The target is a DUF1456 domain-containing protein from the Pasteurellaceae, or possibly one domain of it.

Target sequence: MNLLSMTKNQIFNLLYNLSGYSFNEKAFVELLKKRGFEASTGKIRNWRRANTDNQNYRPVPDFVLEVIFEEFFKAKRANDGVLTLPFIQPVKKIEEK

Starting minibinder, 91 residues: MSEEARELRRKQFINLLKLMAKYALREAADGKAGPGSLSKKQAIMFAVEARVLDVPGVDEEDFKKISAKLIKKKAKASEEEIDALVDELNQ

The site is mostly helical. Target residues I11, L14, L15 and L18 form a nonpolar surface with F69, F72 and F73. Around them lie the charged K8, D62, E66, E70, K76 and R77, an N-terminal stretch including L3, L4 and M6, and a loop carrying G81, L83 and L85.

Every structure and outcome here comes from a computational prediction of the interface, with nothing measured. Each design adds substitutions to the baseline, the best binder so far.

## Design 1

Would P56Y, E60K and F63N be worth keeping? No, predicted binding declines sharply, and no reliable complex emerges. In the baseline, E60 and F63 of helix 3 rest on target F73, while loop residue P56 only grazes the target. Lysine could relieve repulsion from target E70, but asparagine gives up an aromatic contact, which may cost more.

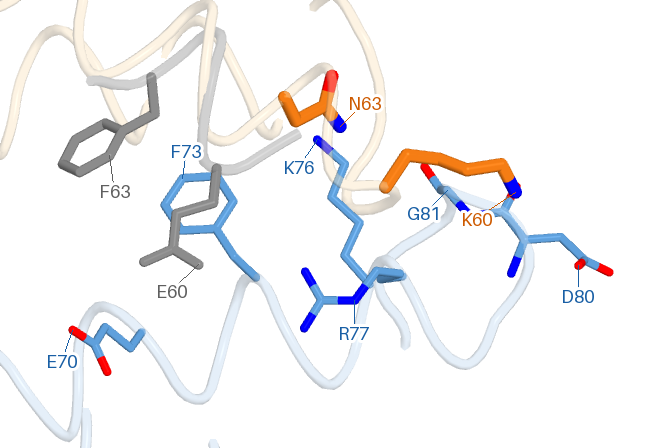
E60K and F63N overlaid on the earlier pose near target E70 and F73, with old side chains gray, new ones orange and target residues blue. The close-ups each come from a single predicted structure, whose polar contacts are dashed; only those that persist from model to model count as bonds in the text.

## Design 2

Is the binder worse after R10Y and L53Q? Yes, it is predicted to bind far worse and cannot be placed reliably. Binder R10 lay against target L85, and L53, in helix 2, against target F72 and L83. Polar glutamine plausibly suits that greasy patch poorly.

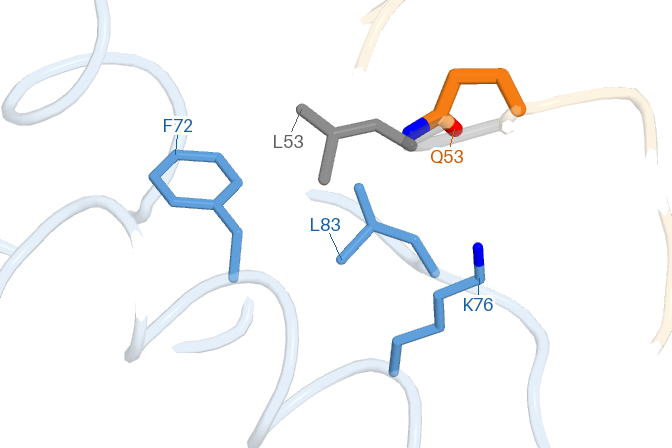
L53Q overlaid on the earlier pose, beside target F72, K76 and L83.

## Design 3

Does a design with L17F, F46L and E60K at least match the baseline? No, its predicted binding falls short. Binder F17, in helix 1, keeps target L15 but loses L14. Binder L46 still meets target I11 and F69, and K60 packs against target E70 without the former charge conflict. The poorer fit at 17 is a possible cause.

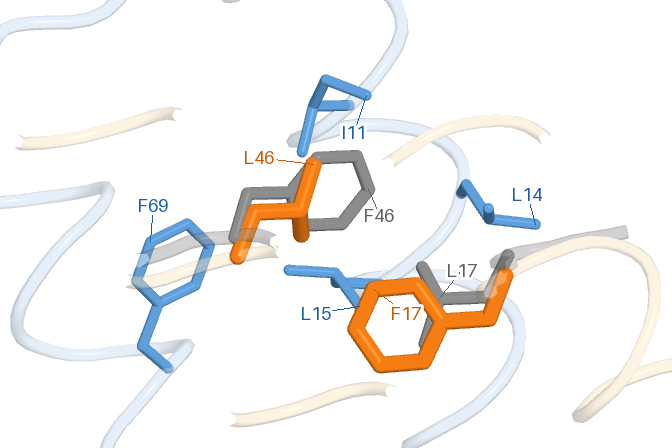
L17F and F46L with target I11, L14, L15 and F69.

## Design 4

What happens to binding with I14R, F46L and P56I? It is greatly impaired in the prediction, which yields no trustworthy arrangement. Binder I14 had no stable target contact, P56 hardly any, and F46 touched target I11 and F69. A disturbed binder fold is conceivable, but the contacts do not explain the loss.

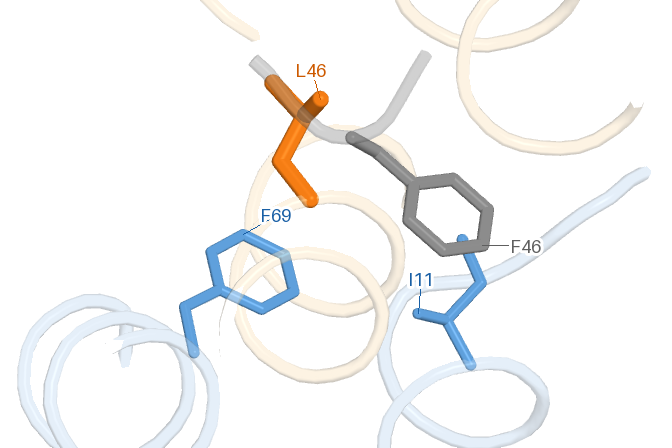
F46L overlaid on the earlier pose, beside target I11 and F69.

## Design 5

Do R10A, R26P and P56I make a gain-of-binding variant? No, it loses much of its predicted binding, and its placement is uncertain. Alanine removes the long side chain that reached target L85. Binder R26 had no lasting target contact, but proline lacks a backbone amide hydrogen and may disrupt helix 1.

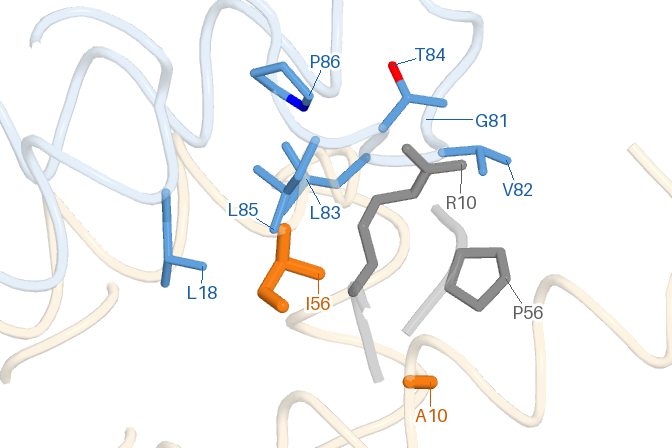
R10A and P56I overlaid on the earlier pose, near target G81, V82 and L85.

## Design 6

Does the binder bind better with F13I and Q42A? No, it is expected to bind far worse, with no dependable pose. The baseline's F13 ring lies on target L18, and its Q42 hydrogen-bonds to target D62. Ring and amide disappear together, so their effects cannot be separated.

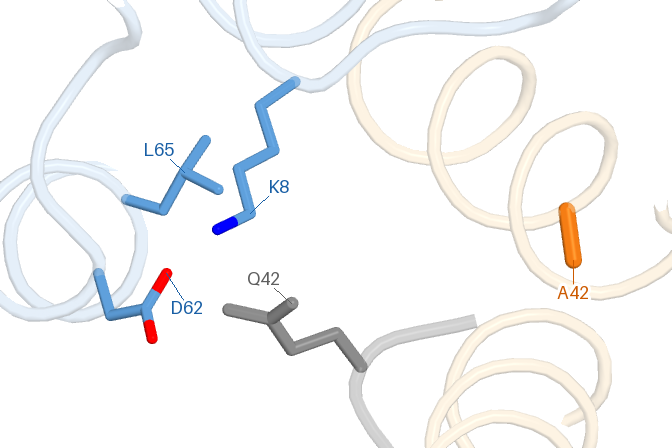
Q42A overlaid on the earlier pose, near target K8, D62 and L65.

## Design 7

If G36A, F46Y and V55I were adopted, would they be worth keeping? No, modelled binding drops steeply, leaving no convincing complex. Binder loop residues G36 and V55 made backbone hydrogen bonds to target K8 and K76, respectively. Alanine may restrict the glycine's loop, while tyrosine may push a hydroxyl against the target's nonpolar I11 and F69.

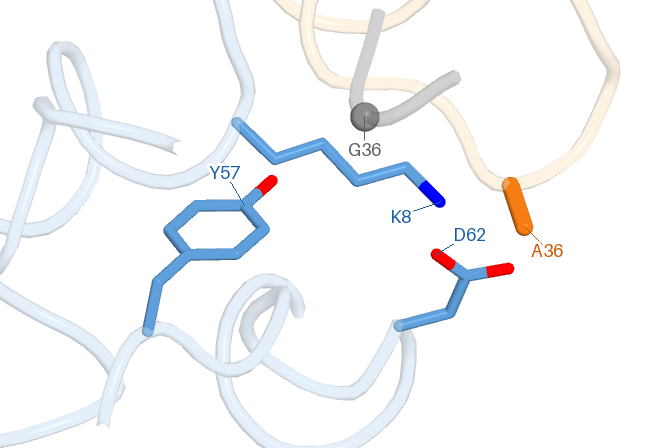
G36A overlaid on the earlier pose, near target K8, Y57 and D62.

## Design 8

Do E27K and F63M leave a worse binder? No, it is predicted to bind better and becomes the baseline. Position 27, in helix 1, gives up hydrogen bonds to target S5 and M6 and now only brushes L4 and S5. Binder M63 retains target F73. Elsewhere, binder F13 gains target L14 and L15, and binder R10 gains target L83, suggesting that a shift toward better nonpolar packing outweighs the lost bonds.

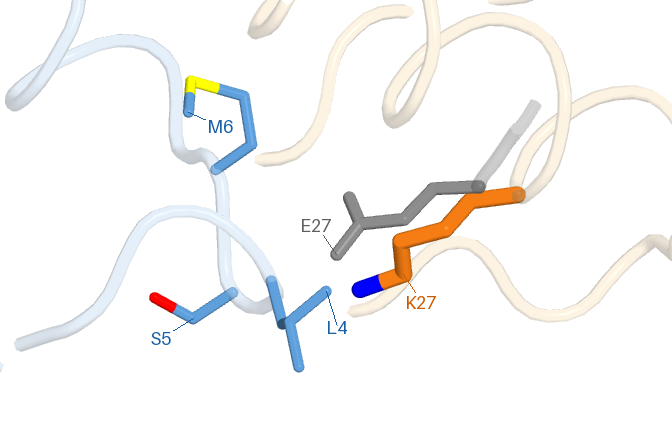
E27K beside target L4, S5 and M6.

## Design 9

With the baseline as the bar, do F46L, V52L, V55F and M63F clear it? Yes, predicted binding surpasses it, and all are carried forward. Binder L46 keeps target F69 but loses I11, while positions 52 and 55 retain their backbone bonds to target K76. The restored F63 ring spans target F69, E70 and F73.

In helix 2, binder K41 gains a salt bridge to target E66, and M45 settles against target E66 and F69. Binder E60 leaves target F73 and the like-charged E70. Any of these shifts could contribute.

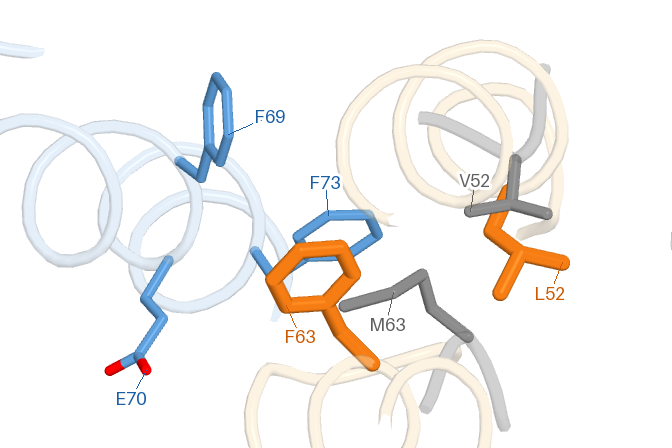
V52L and M63F with target F69, E70 and F73.

## Design 10

How does binding fare with Q42W and F63M? It is severely impaired in the prediction, with no credible placement. Binder Q42 bonded to target D62 and touched L65, where bulky tryptophan may not fit. Methionine appeared at 63 in an earlier improvement, but here it replaces a ring with broader contacts.

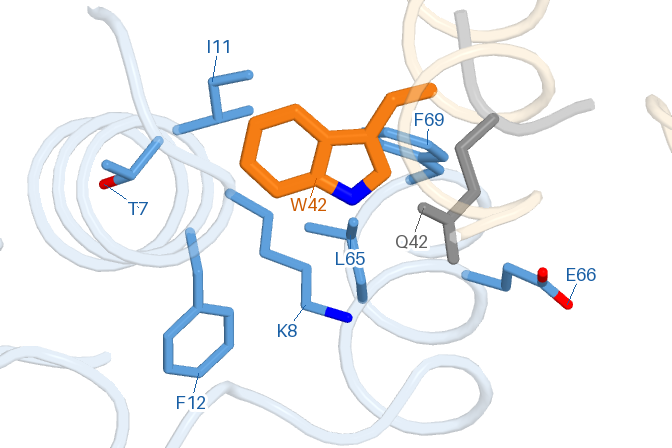
Q42W overlaid on the earlier pose, near target K8, L65, E66 and F69.

## Design 11

Should R6K with L53F count as a gain of binding? No, the predicted loss is large and the pose unresolved. Binder R6 only skimmed target L85, whereas L53 nestled among target F72, F73 and L83 and bonded through its backbone to K76. A rigid ring may be the wrong shape there, despite being nonpolar.

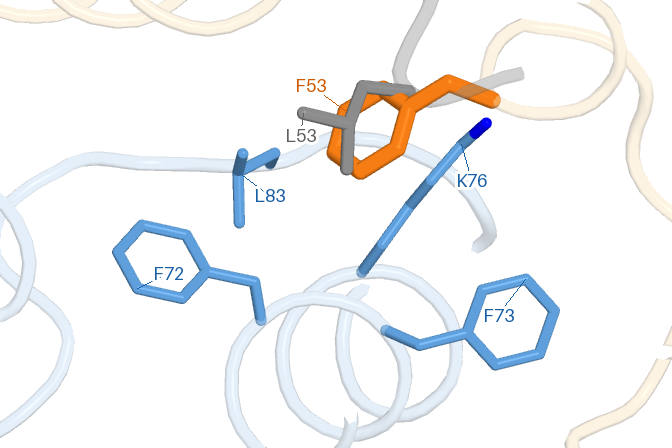
L53F with target F72, F73, K76 and L83.

## Design 12

Is binding better with M20V, K27E, Q42I and M45R? No, it is computed to be far worse. The shorter V20 keeps target I11 but loses M6 and L14. Binder positions 27 and 42 lose their hydrogen bonds to target L4 and D62, and R45 scarcely reaches target E66, where methionine covered E66 and F69. The damage appears spread over helices 1 and 2.

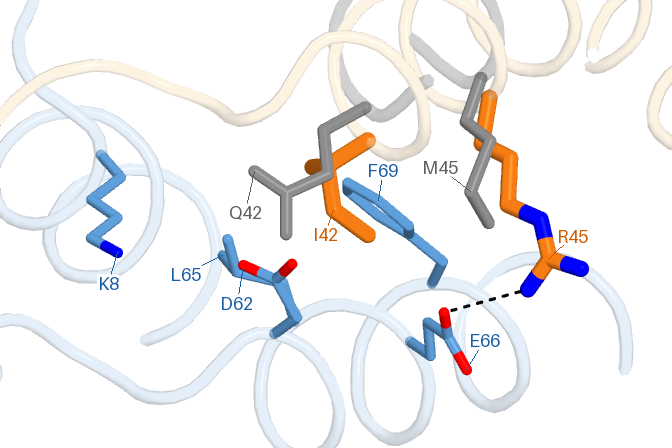
Q42I and M45R with target D62, L65, E66 and F69.

## Design 13

Are R9I, S37Y and L46I worth adopting? No, predicted binding declines greatly. Binder position 9 remains peripheral, and I46 still meets target F69. In the loop, Y37 gains target T7 while its neighbour L38 loses target K8. The loop may be displaced, though these modest changes hardly explain so large a drop.

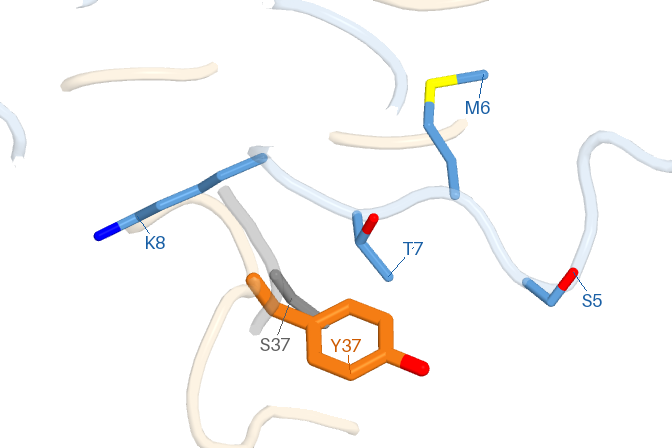
S37Y beside target S5, M6, T7 and K8.

## Design 14

Is the binder worse after K32S, E49F and L52V? No, it is predicted to bind better, and this is the new baseline. In helix 2, E49 held a charge against target F69 and F73. Phenylalanine keeps both and adds target L15 and F72, a natural match for this nonpolar surface.

That is the likeliest explanation, though it is not isolated. Binder position 32 makes no stable contact either way, and V52 keeps target F73 but loses its backbone bond to K76.

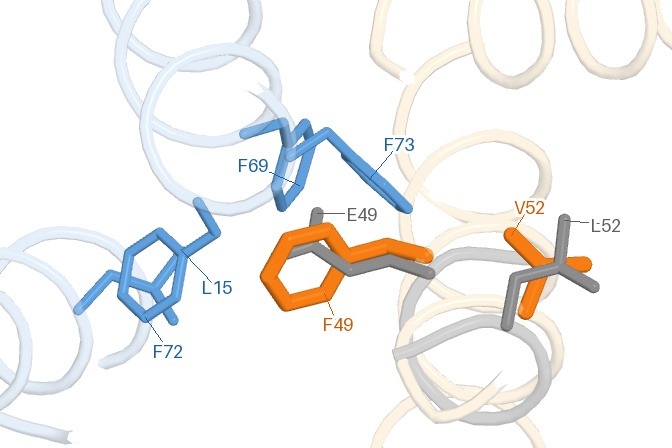
E49F and L52V with target L15, F69, F72 and F73.

## Design 15

Is a design with R10Y, L38Y and Q42G at least as good as the baseline? Yes, it roughly matches it in predicted binding, but the baseline stays. Binder Y38 trades packing on target I11 for contact with T7 and hydrogen bonds to the M6 and T7 backbone. These may offset G42 losing the bond to target D62. Binder position 10 remains marginal.

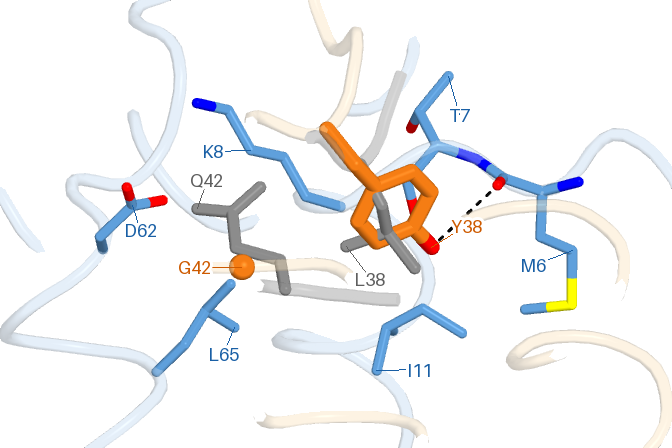
L38Y and Q42G with target M6, T7, K8, I11 and D62.

## Design 16

What is the outcome of F13L, K27E, Q42A and F55K? Predicted binding is impaired. Binder F13 spanned target L14, L15, L18 and L85, but the smaller leucine holds only L18. Hydrogen bonds from binder positions 27 and 42 also vanish, although binder S39 picks up target D62. Binder K55 preserves the backbone bond to target K76, which needs no side-chain atoms.

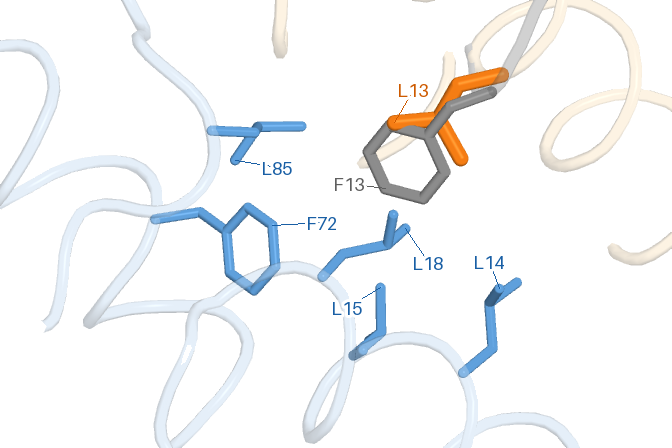
F13L with target L14, L15, L18 and L85.

## Design 17

Do L16P, Q42F and D59E amount to a gain of binding? No, they bring a large predicted loss. Binder E59 gains a salt bridge to target R77, but F42 can only pack against target D62, where glutamine hydrogen-bonded. Proline at the lightly engaged position 16 may distort helix 1, since binder F13 loses target L14 and L15 and binder K27 loses target L4.

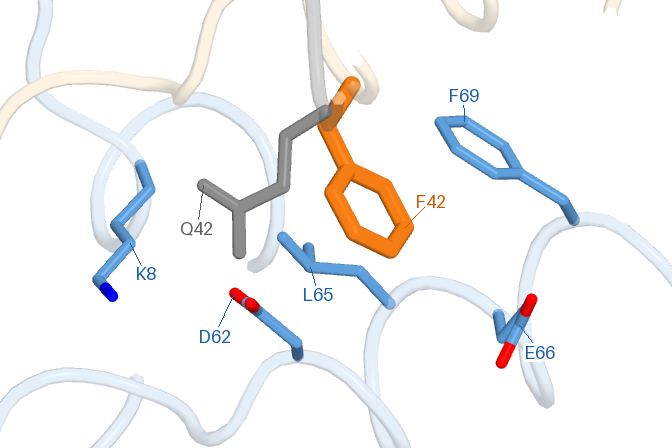
Q42F with target D62, L65 and E66.

## Design 18

Does the binder hold the target better with P35E, K41H and P56S? No, modelled binding is worse. Binder position 35 stays at the fringe, and S56 still touches target G81. Histidine, shorter than lysine and mostly neutral, loses the salt bridge to target E66. That may be the cost, though removing the prolines could also loosen the loops.

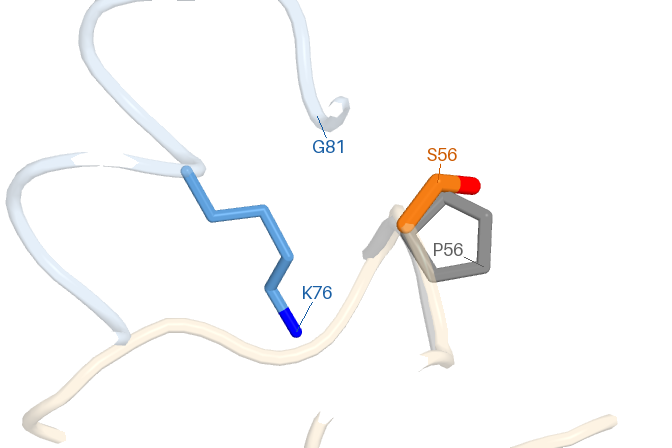
P56S near target K76 and G81.

## What the predictions favor

The best overall is design 14, predicted to bind far better than the start and modelled with a confident interface. Its net substitutions are E27K, K32S, F46L, E49F and V55F.

Final sequence: MSEEARELRRKQFINLLKLMAKYALRKAADGSAGPGSLSKKQAIMLAVFARVLDFPGVDEEDFKKISAKLIKKKAKASEEEIDALVDELNQ

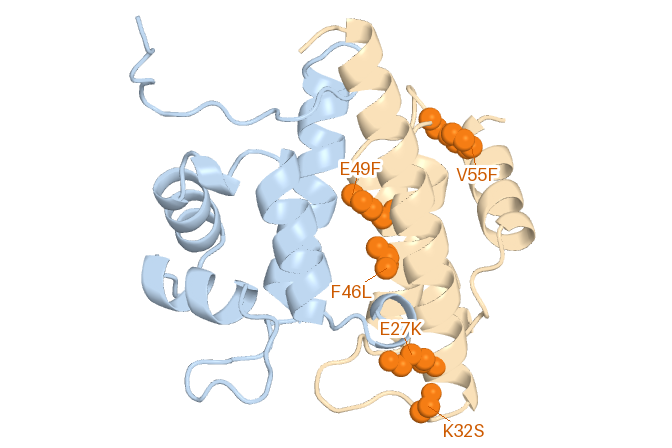
The final complex, with the target pale blue, the binder pale orange and side chains that differ from the start as orange spheres.

The predictions favor a broad nonpolar centre. Binder phenylalanines at 13, 49 and 63 cover the target's L14, L15, L18, F69, F72 and F73. Around them sit binder M20, L38, M45, L46 and L53, whose flexible nonpolar side chains fill out the interface.

At the rim, they favor complementary polar groups: binder K27 with the target L4 backbone, K41 with target E66, E60 with target R77, and Q42 with target D62, although one design loses that last bond and holds level. The binder's loops add backbone bonds, from G36 to target K8 and from F55 and V58 to target K76.

Because substitutions always come in groups, advice on single positions is inference. Still, the predictions favor avoiding proline in helix 1, smaller side chains at 13 and 20, aromatic bulk at 42, a polar or aromatic replacement for L53, and a charge at 49 against the target's phenylalanines.